Designing a minibinder for a Saprospira sulfurtransferase

The target is a rhodanese-related sulfurtransferase from Saprospira.

Target sequence: MMNSIQQIDLRTLKKWQAQNKDFILLDVREPDEHEAFNIGGQLVPLSDLGPFVERVAQNSCLVLYCRKGLRSQLAIQRIKGLRKDLDCYNLSGGIYELM

Starting binder: NRQELIKKLVELLSELVKKNKIDARDVIELFKFFGSGPGIIVEVGGRIFPKPYMTEERLREAIEFAEKQLQ

All structures and binding outcomes here come from computation, and none is measured.

1. What happens with glycine in place of the binder's Arg25 and tyrosine in place of its Lys68? Result: Predicted affinity is lower than for the starting design, which remains the reference. Glycine gives up the salt bridges from helix 2 to target Asp32 and Glu33. On helix 3, the tyrosine lies against target Met2, Ser4 and Ile5 and hydrogen-bonds to the backbone of that isoleucine, apparently too little to compensate.

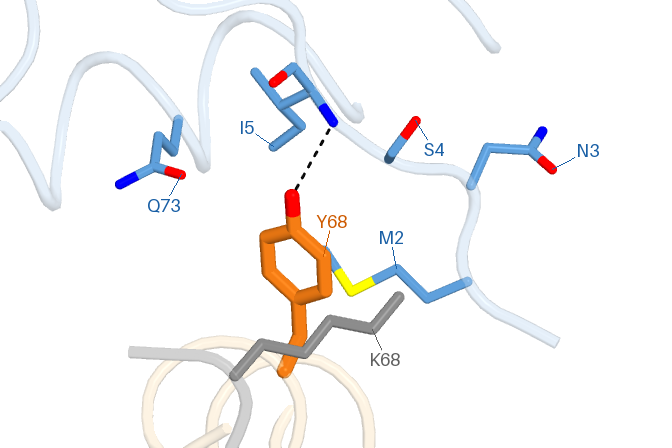
Tyrosine (orange) in place of binder Lys68 (gray), with target residues in blue, including Met2, Ser4 and Ile5. Throughout, dashed lines are the polar contacts of just the one model drawn; the text goes by what most predictions agree on, which may be fewer bonds.

2. How does the binder fare with methionine in place of Lys51 and asparagine in place of Gln69? Result: Predicted affinity is much lower. Position 51, on strand 2, has no lasting contact either way. Gln69, on helix 3, hydrogen-bonds to target Gln73, whereas the shorter asparagine bonds through its backbone and rests against target Ile5 and Gln73. Binder Arg25 also loses its salt bridge to target Asp32, suggesting a shifted fit.

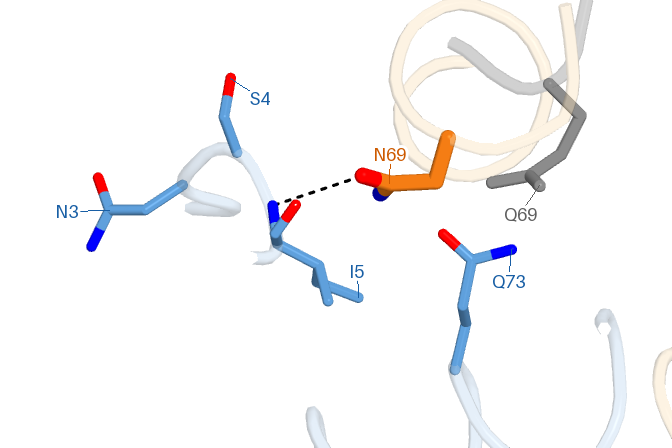
Asparagine in place of Gln69 near target Ile5 and Gln73, with the old binder overlaid on the new pose.

3. What about methionine in place of Phe33 and leucine in place of Phe65? Result: This variant has far lower predicted affinity. In the reference, Phe33 meets target Leu74, Gln77 and Arg78, while Phe65 covers target Met2, Leu70, Gln73 and Leu74. The variant cannot be placed reliably on the target. Both replacements are hydrophobic, so the size and flat shape of one or both rings may matter.

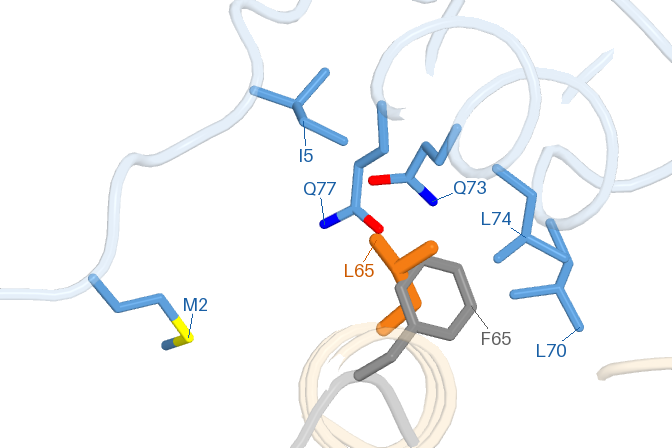
Leucine in place of Phe65, with target Met2, Leu70, Gln73 and Leu74.

4. What follows from tyrosine in place of Glu29 and serine in place of Thr55? Result: Predicted affinity is higher, and both mutations enter the new reference. Glu29, on helix 2, holds a negative charge close to target Glu30. Tyrosine removes that charge, keeps the contacts with target Leu46 and Arg71, and reaches target Leu74. Binder Leu30 now meets the same leucine, and the backbone of binder Phe33 hydrogen-bonds to target Arg78. Loop position 55 makes no consistent contact, so tyrosine is the likelier cause, though it is not tested alone.

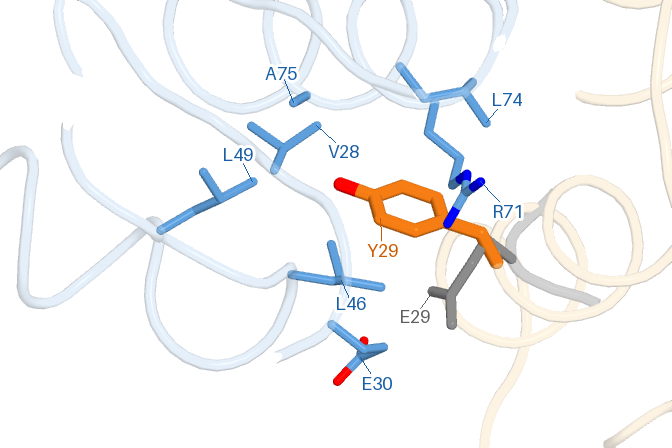
Tyrosine in place of Glu29, with target Glu30, Leu46, Arg71 and Leu74.

5. How do glutamine in place of Phe33 and tyrosine in place of binder Lys68 compare? Result: They give lower predicted affinity than the new reference. Glutamine still touches target Leu74 and Arg78 and bonds to that leucine's backbone, but lets go of target Leu46. Binder Tyr29 and Leu30 also part from target Leu74. Tyr68 again adds contacts with target Ser4 and Ile5, which may not offset the thinner hydrophobic packing.

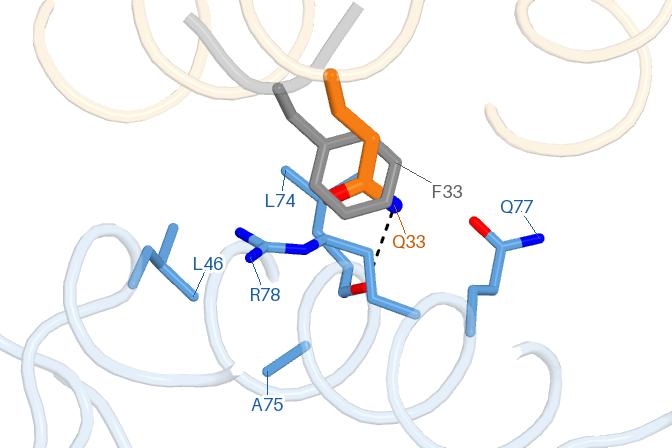
Glutamine in place of Phe33, with target Leu46, Leu74 and Arg78.

6. What comes of aspartate in place of Asn20 and asparagine in place of Gln69? Result: Predicted affinity falls sharply. In the binder's loop, Asp20 turns a hydrogen bond with target Lys68 into a salt bridge, normally an attractive pairing. Yet Asn69 again uses its backbone to reach target Gln73, and binder Tyr29 and Leu30 lose target Leu74. The disturbed packing may outweigh the new charge pair.

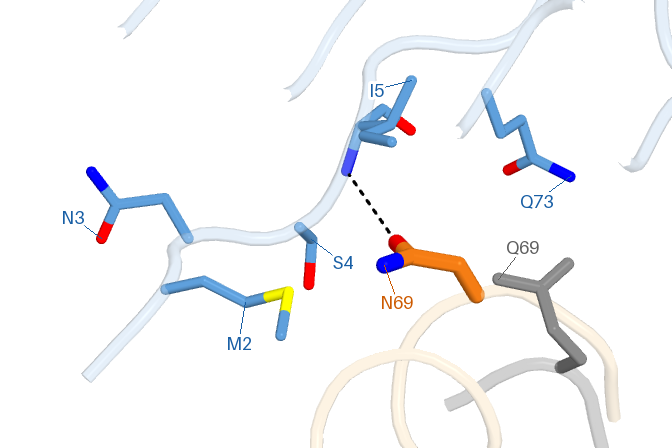
Asparagine in place of Gln69 beside target Met2, Ile5 and Gln73, with the old binder superimposed on the new pose.

7. What if the binder has glutamate in place of Asn20 and lysine in place of Arg25? Result: Predicted affinity is far lower. Lysine keeps the positive charge but not the salt bridges to target Asp32 and Glu33, perhaps because it lacks arginine's broad, forked tip. Glu20 bonds to target Lys68 through its backbone, and binder Asp23 gains a salt bridge to that lysine. Meanwhile, binder Tyr29 leaves target Leu46 and Leu74.

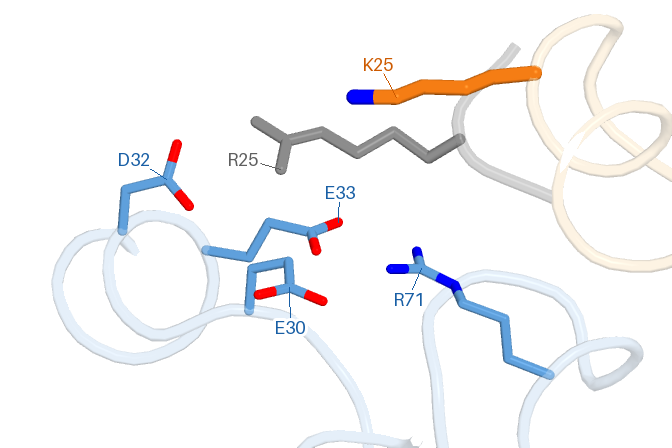
Lysine in place of Arg25, with target Asp32, Glu33 and Arg71.

8. What is the effect of isoleucine in place of Tyr29 and tryptophan in place of Phe34? Result: The pair lowers predicted affinity greatly. Both original rings sit on helix 2 and touch target Leu74. No dependable arrangement emerges for the variant, so its contacts are unknown. Isoleucine may be too short to span the site, or tryptophan too bulky to fit.

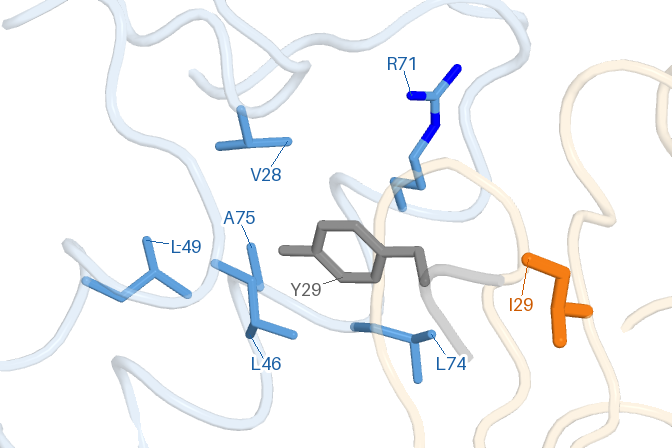
Isoleucine in place of Tyr29 near target Leu46, Arg71 and Leu74, with the variant overlaid on the reference pose.

9. And aspartate in place of both Asn20 and Tyr29? Result: Predicted affinity is much lower. The model leaves the binder's position uncertain. Asp29 removes the ring that lies against target Leu46, Arg71 and Leu74 and could restore repulsion with target Glu30. Its effect cannot be separated from the change at Asn20, which normally bonds to target Lys68.

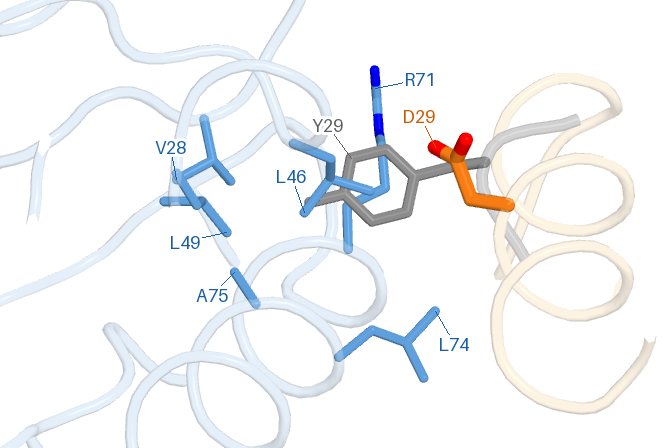
Aspartate in place of Tyr29, with target Leu46, Arg71 and Leu74.

10. How does helix 2 respond to glutamine in place of Arg25 and glutamate in place of Asp26? Result: Predicted affinity drops steeply. In the reference, Arg25 pairs with target Asp32 and Glu33, while Asp26 pairs with target Arg71 and touches target Leu70. The variant yields no trustworthy complex. Neutralizing one side chain and lengthening its neighbor plausibly upsets this matching of charges.

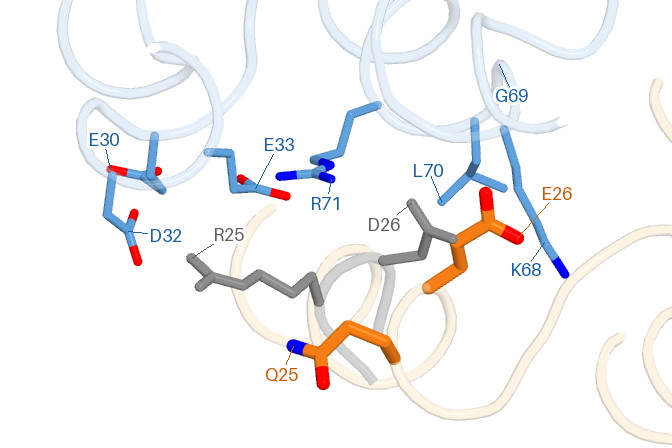
Glutamine in place of Arg25 and glutamate in place of Asp26, with target Asp32, Glu33, Leu70 and Arg71.

11. What happens with lysine in place of both Arg2 and Glu57? Result: Predicted affinity is much higher, and this variant becomes the reference with both lysines. Neither position 2, on helix 1, nor position 57, on helix 3, holds a steady contact with the target before or after. The contacts do not explain the gain.

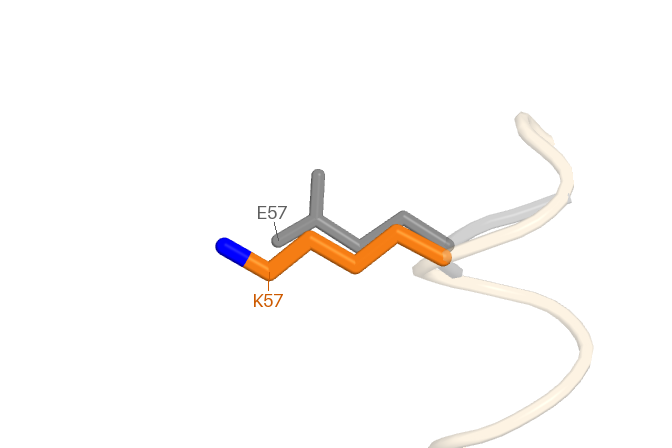
Lysine in place of Glu57, with no target residue near enough to show.

12. What about tyrosine in place of Arg58 and valine in place of Glu64? Result: Against the updated reference, predicted affinity is far lower. Little changes locally on helix 3, where position 58 has no regular partner and valine touches target Met2 as glutamate does. Farther away, binder Tyr29 and Leu30 lose target Leu74, and binder Arg25 approaches the similarly charged target Arg71, so the cost may be indirect.

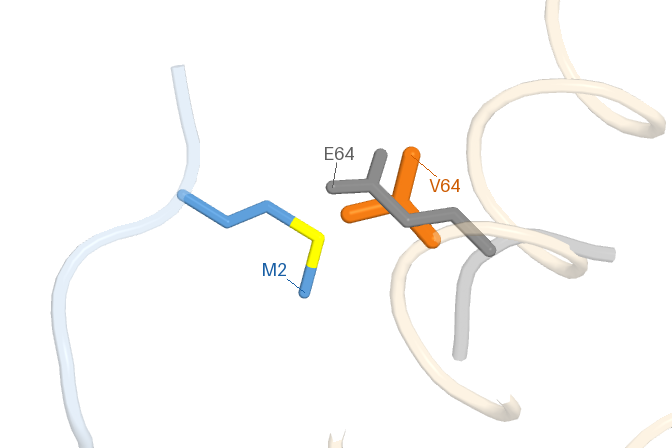
Valine in place of Glu64, with target Met2.

13. How does the binder fare with methionine in place of Asn20 and proline in place of Phe33? Result: There is a large fall in predicted affinity. No binding mode can be assigned with confidence. Methionine lacks the amide that bonds to target Lys68. Proline removes the ring facing target Leu46, Leu74 and Arg78, and may also distort helix 2, since it cannot donate a backbone hydrogen bond.

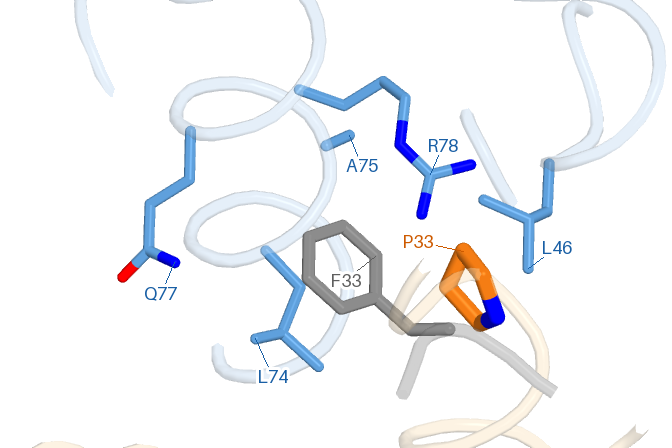
Proline in place of Phe33 near target Leu46, Leu74 and Arg78, with the variant superimposed on the reference pose.

14. What follows from glutamate in place of Lys21 and serine in place of Gln69? Result: Predicted affinity is much lower. Loop position 21 only grazes target Lys68 with either charge, though neighboring Asn20 loses a hydrogen bond to that lysine. Gln69 rests on target Leu70 and bonds to target Gln73. Serine, probably too short, merely brushes the leucine and drops the bond.

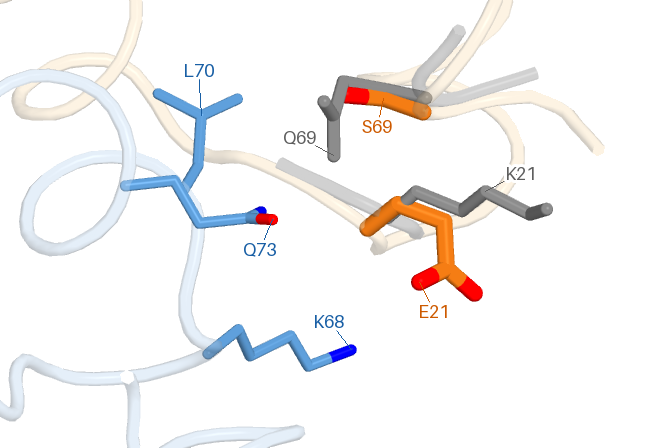
Glutamate in place of Lys21 and serine in place of Gln69, with target Lys68, Leu70 and Gln73.

15. What if the loop carries leucine in place of Ile22 and isoleucine in place of Asp23? Result: Predicted affinity ends up far lower. Leucine preserves the contact with target Leu70, but Ile23 can only lean on target Arg67, where aspartate forms a salt bridge. That loss may contribute, along with lost hydrogen bonds from binder Asn20 to target Lys68 and from binder Gln69 to target Gln73.

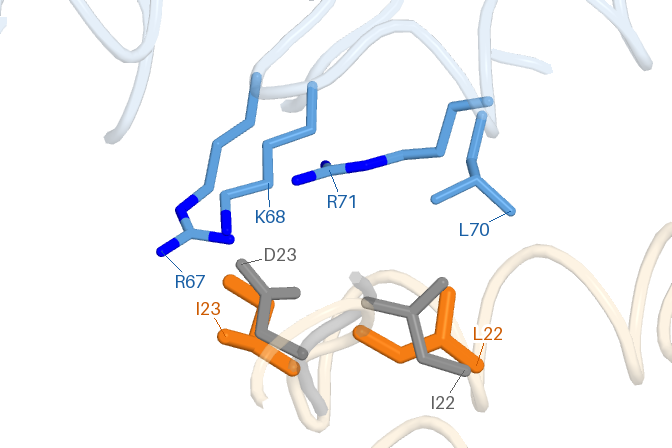
Leucine in place of Ile22 and isoleucine in place of Asp23, with target Arg67, Lys68 and Leu70.

16. What comes of glutamate in place of Tyr29 and asparagine in place of Gln69? Result: Together they lower predicted affinity sharply. Position 29 again puts a negative charge beside target Glu30, and both it and binder Leu30 lose target Leu74, undoing contacts gained in variant 4. Asn69 trades target Leu70 for target Ile5 and bonds to target Gln73 through its own backbone. Either mutation could contribute.

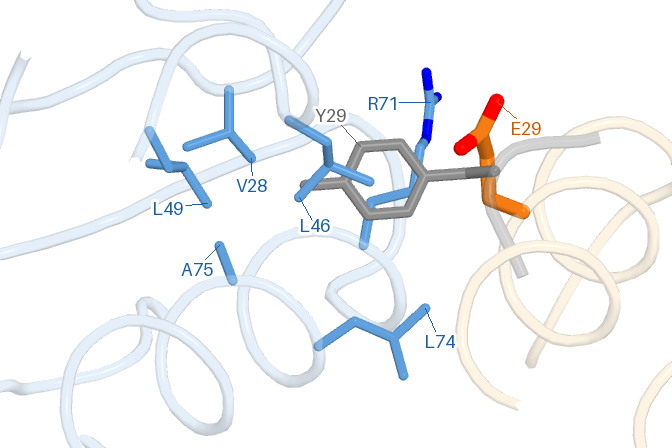
Glutamate in place of Tyr29, with target Leu46, Arg71 and Leu74.

17. How do arginine in place of Lys2 and asparagine in place of Gln69 compare with the reference? Result: Predicted affinity is much lower. Position 2 returns to its starting residue, still without a stable contact. This time Asn69 keeps the hydrogen bond to target Gln73, although it no longer touches target Leu70. Keeping that bond is apparently not enough, but the reversal at position 2 may also matter.

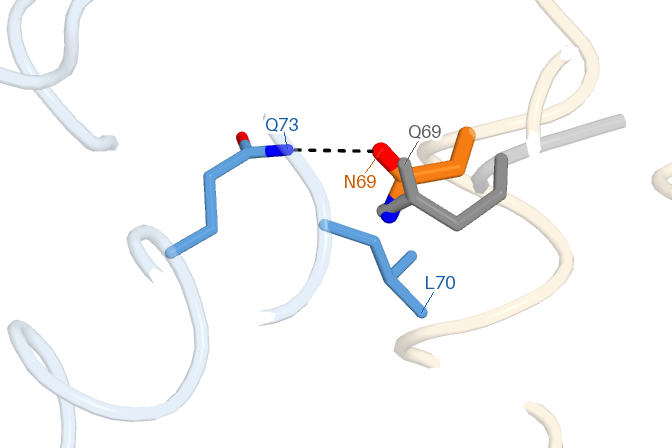
Asparagine in place of Gln69, with target Leu70 and Gln73.

18. What is the effect of tryptophan in place of Tyr29 and valine in place of Glu64? Result: This variant's predicted affinity is far lower. Tryptophan meets target Leu46, Arg71 and Leu74 just as tyrosine does, but Val64 loses hold of target Met2. Binder Asn20 and Gln69 also lose hydrogen bonds to target Lys68 and Gln73. Because Val64 appears in variant 12 too, the fall cannot be pinned on tryptophan.

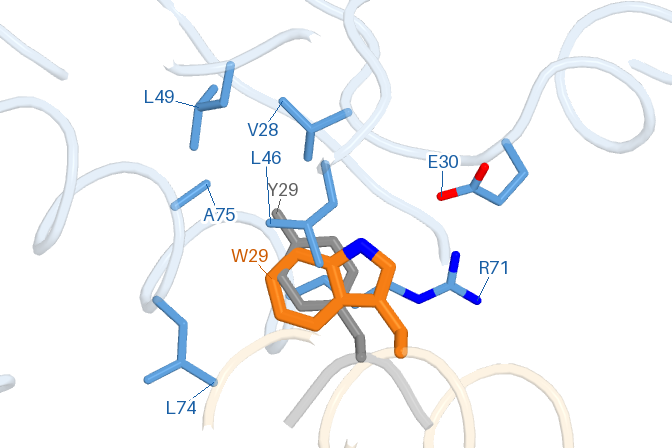
Tryptophan in place of Tyr29, with target Glu30, Leu46, Arg71 and Leu74.

The best design overall is variant 11, with a confidently modelled interface and much higher predicted affinity than the start. It carries lysine in place of Arg2, tyrosine in place of Glu29, serine in place of Thr55 and lysine in place of Glu57.

Final binder: NKQELIKKLVELLSELVKKNKIDARDVIYLFKFFGSGPGIIVEVGGRIFPKPYMSEKRLREAIEFAEKQLQ

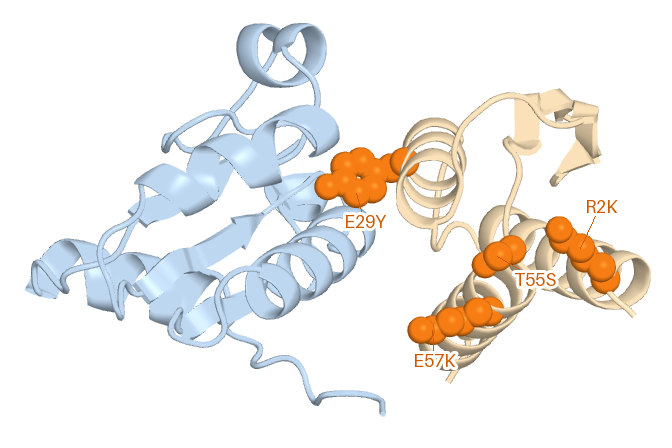
The final complex, with the target in pale blue, the binder in pale orange and side chains that differ from the start as orange spheres.

The predictions favor a binder that covers the target's Leu46, Leu70 and Leu74 with hydrophobic side chains: aromatic rings at binder positions 29, 33, 34 and 65, supported by Ile22 and Leu30. Around that patch they favor closely matched polar partners. Binder Arg25 pairs with target Asp32 and Glu33, binder Asp23 with target Arg67, and binder Asp26 with target Arg71. The amides of binder Asn20 and Gln69 bond to target Lys68 and Gln73, respectively, while the long side chains of binder Glu64 and Lys68 rest on target Met2. The lysine pair at binder positions 2 and 57 is also favored, for reasons the contacts leave open.

Changes to avoid in the binder, on these predictions, include an acid at 29, loss of the aromatic rings, a shorter side chain at 69, valine at 64 and removal of the salt bridges. Since the mutations come in pairs, each preference is an inference. Even mild-looking swaps, such as lysine in place of Arg25 or asparagine in place of Gln69, accompany much lower predicted affinity, suggesting that this target asks for the proper reach and shape as well as the proper chemistry.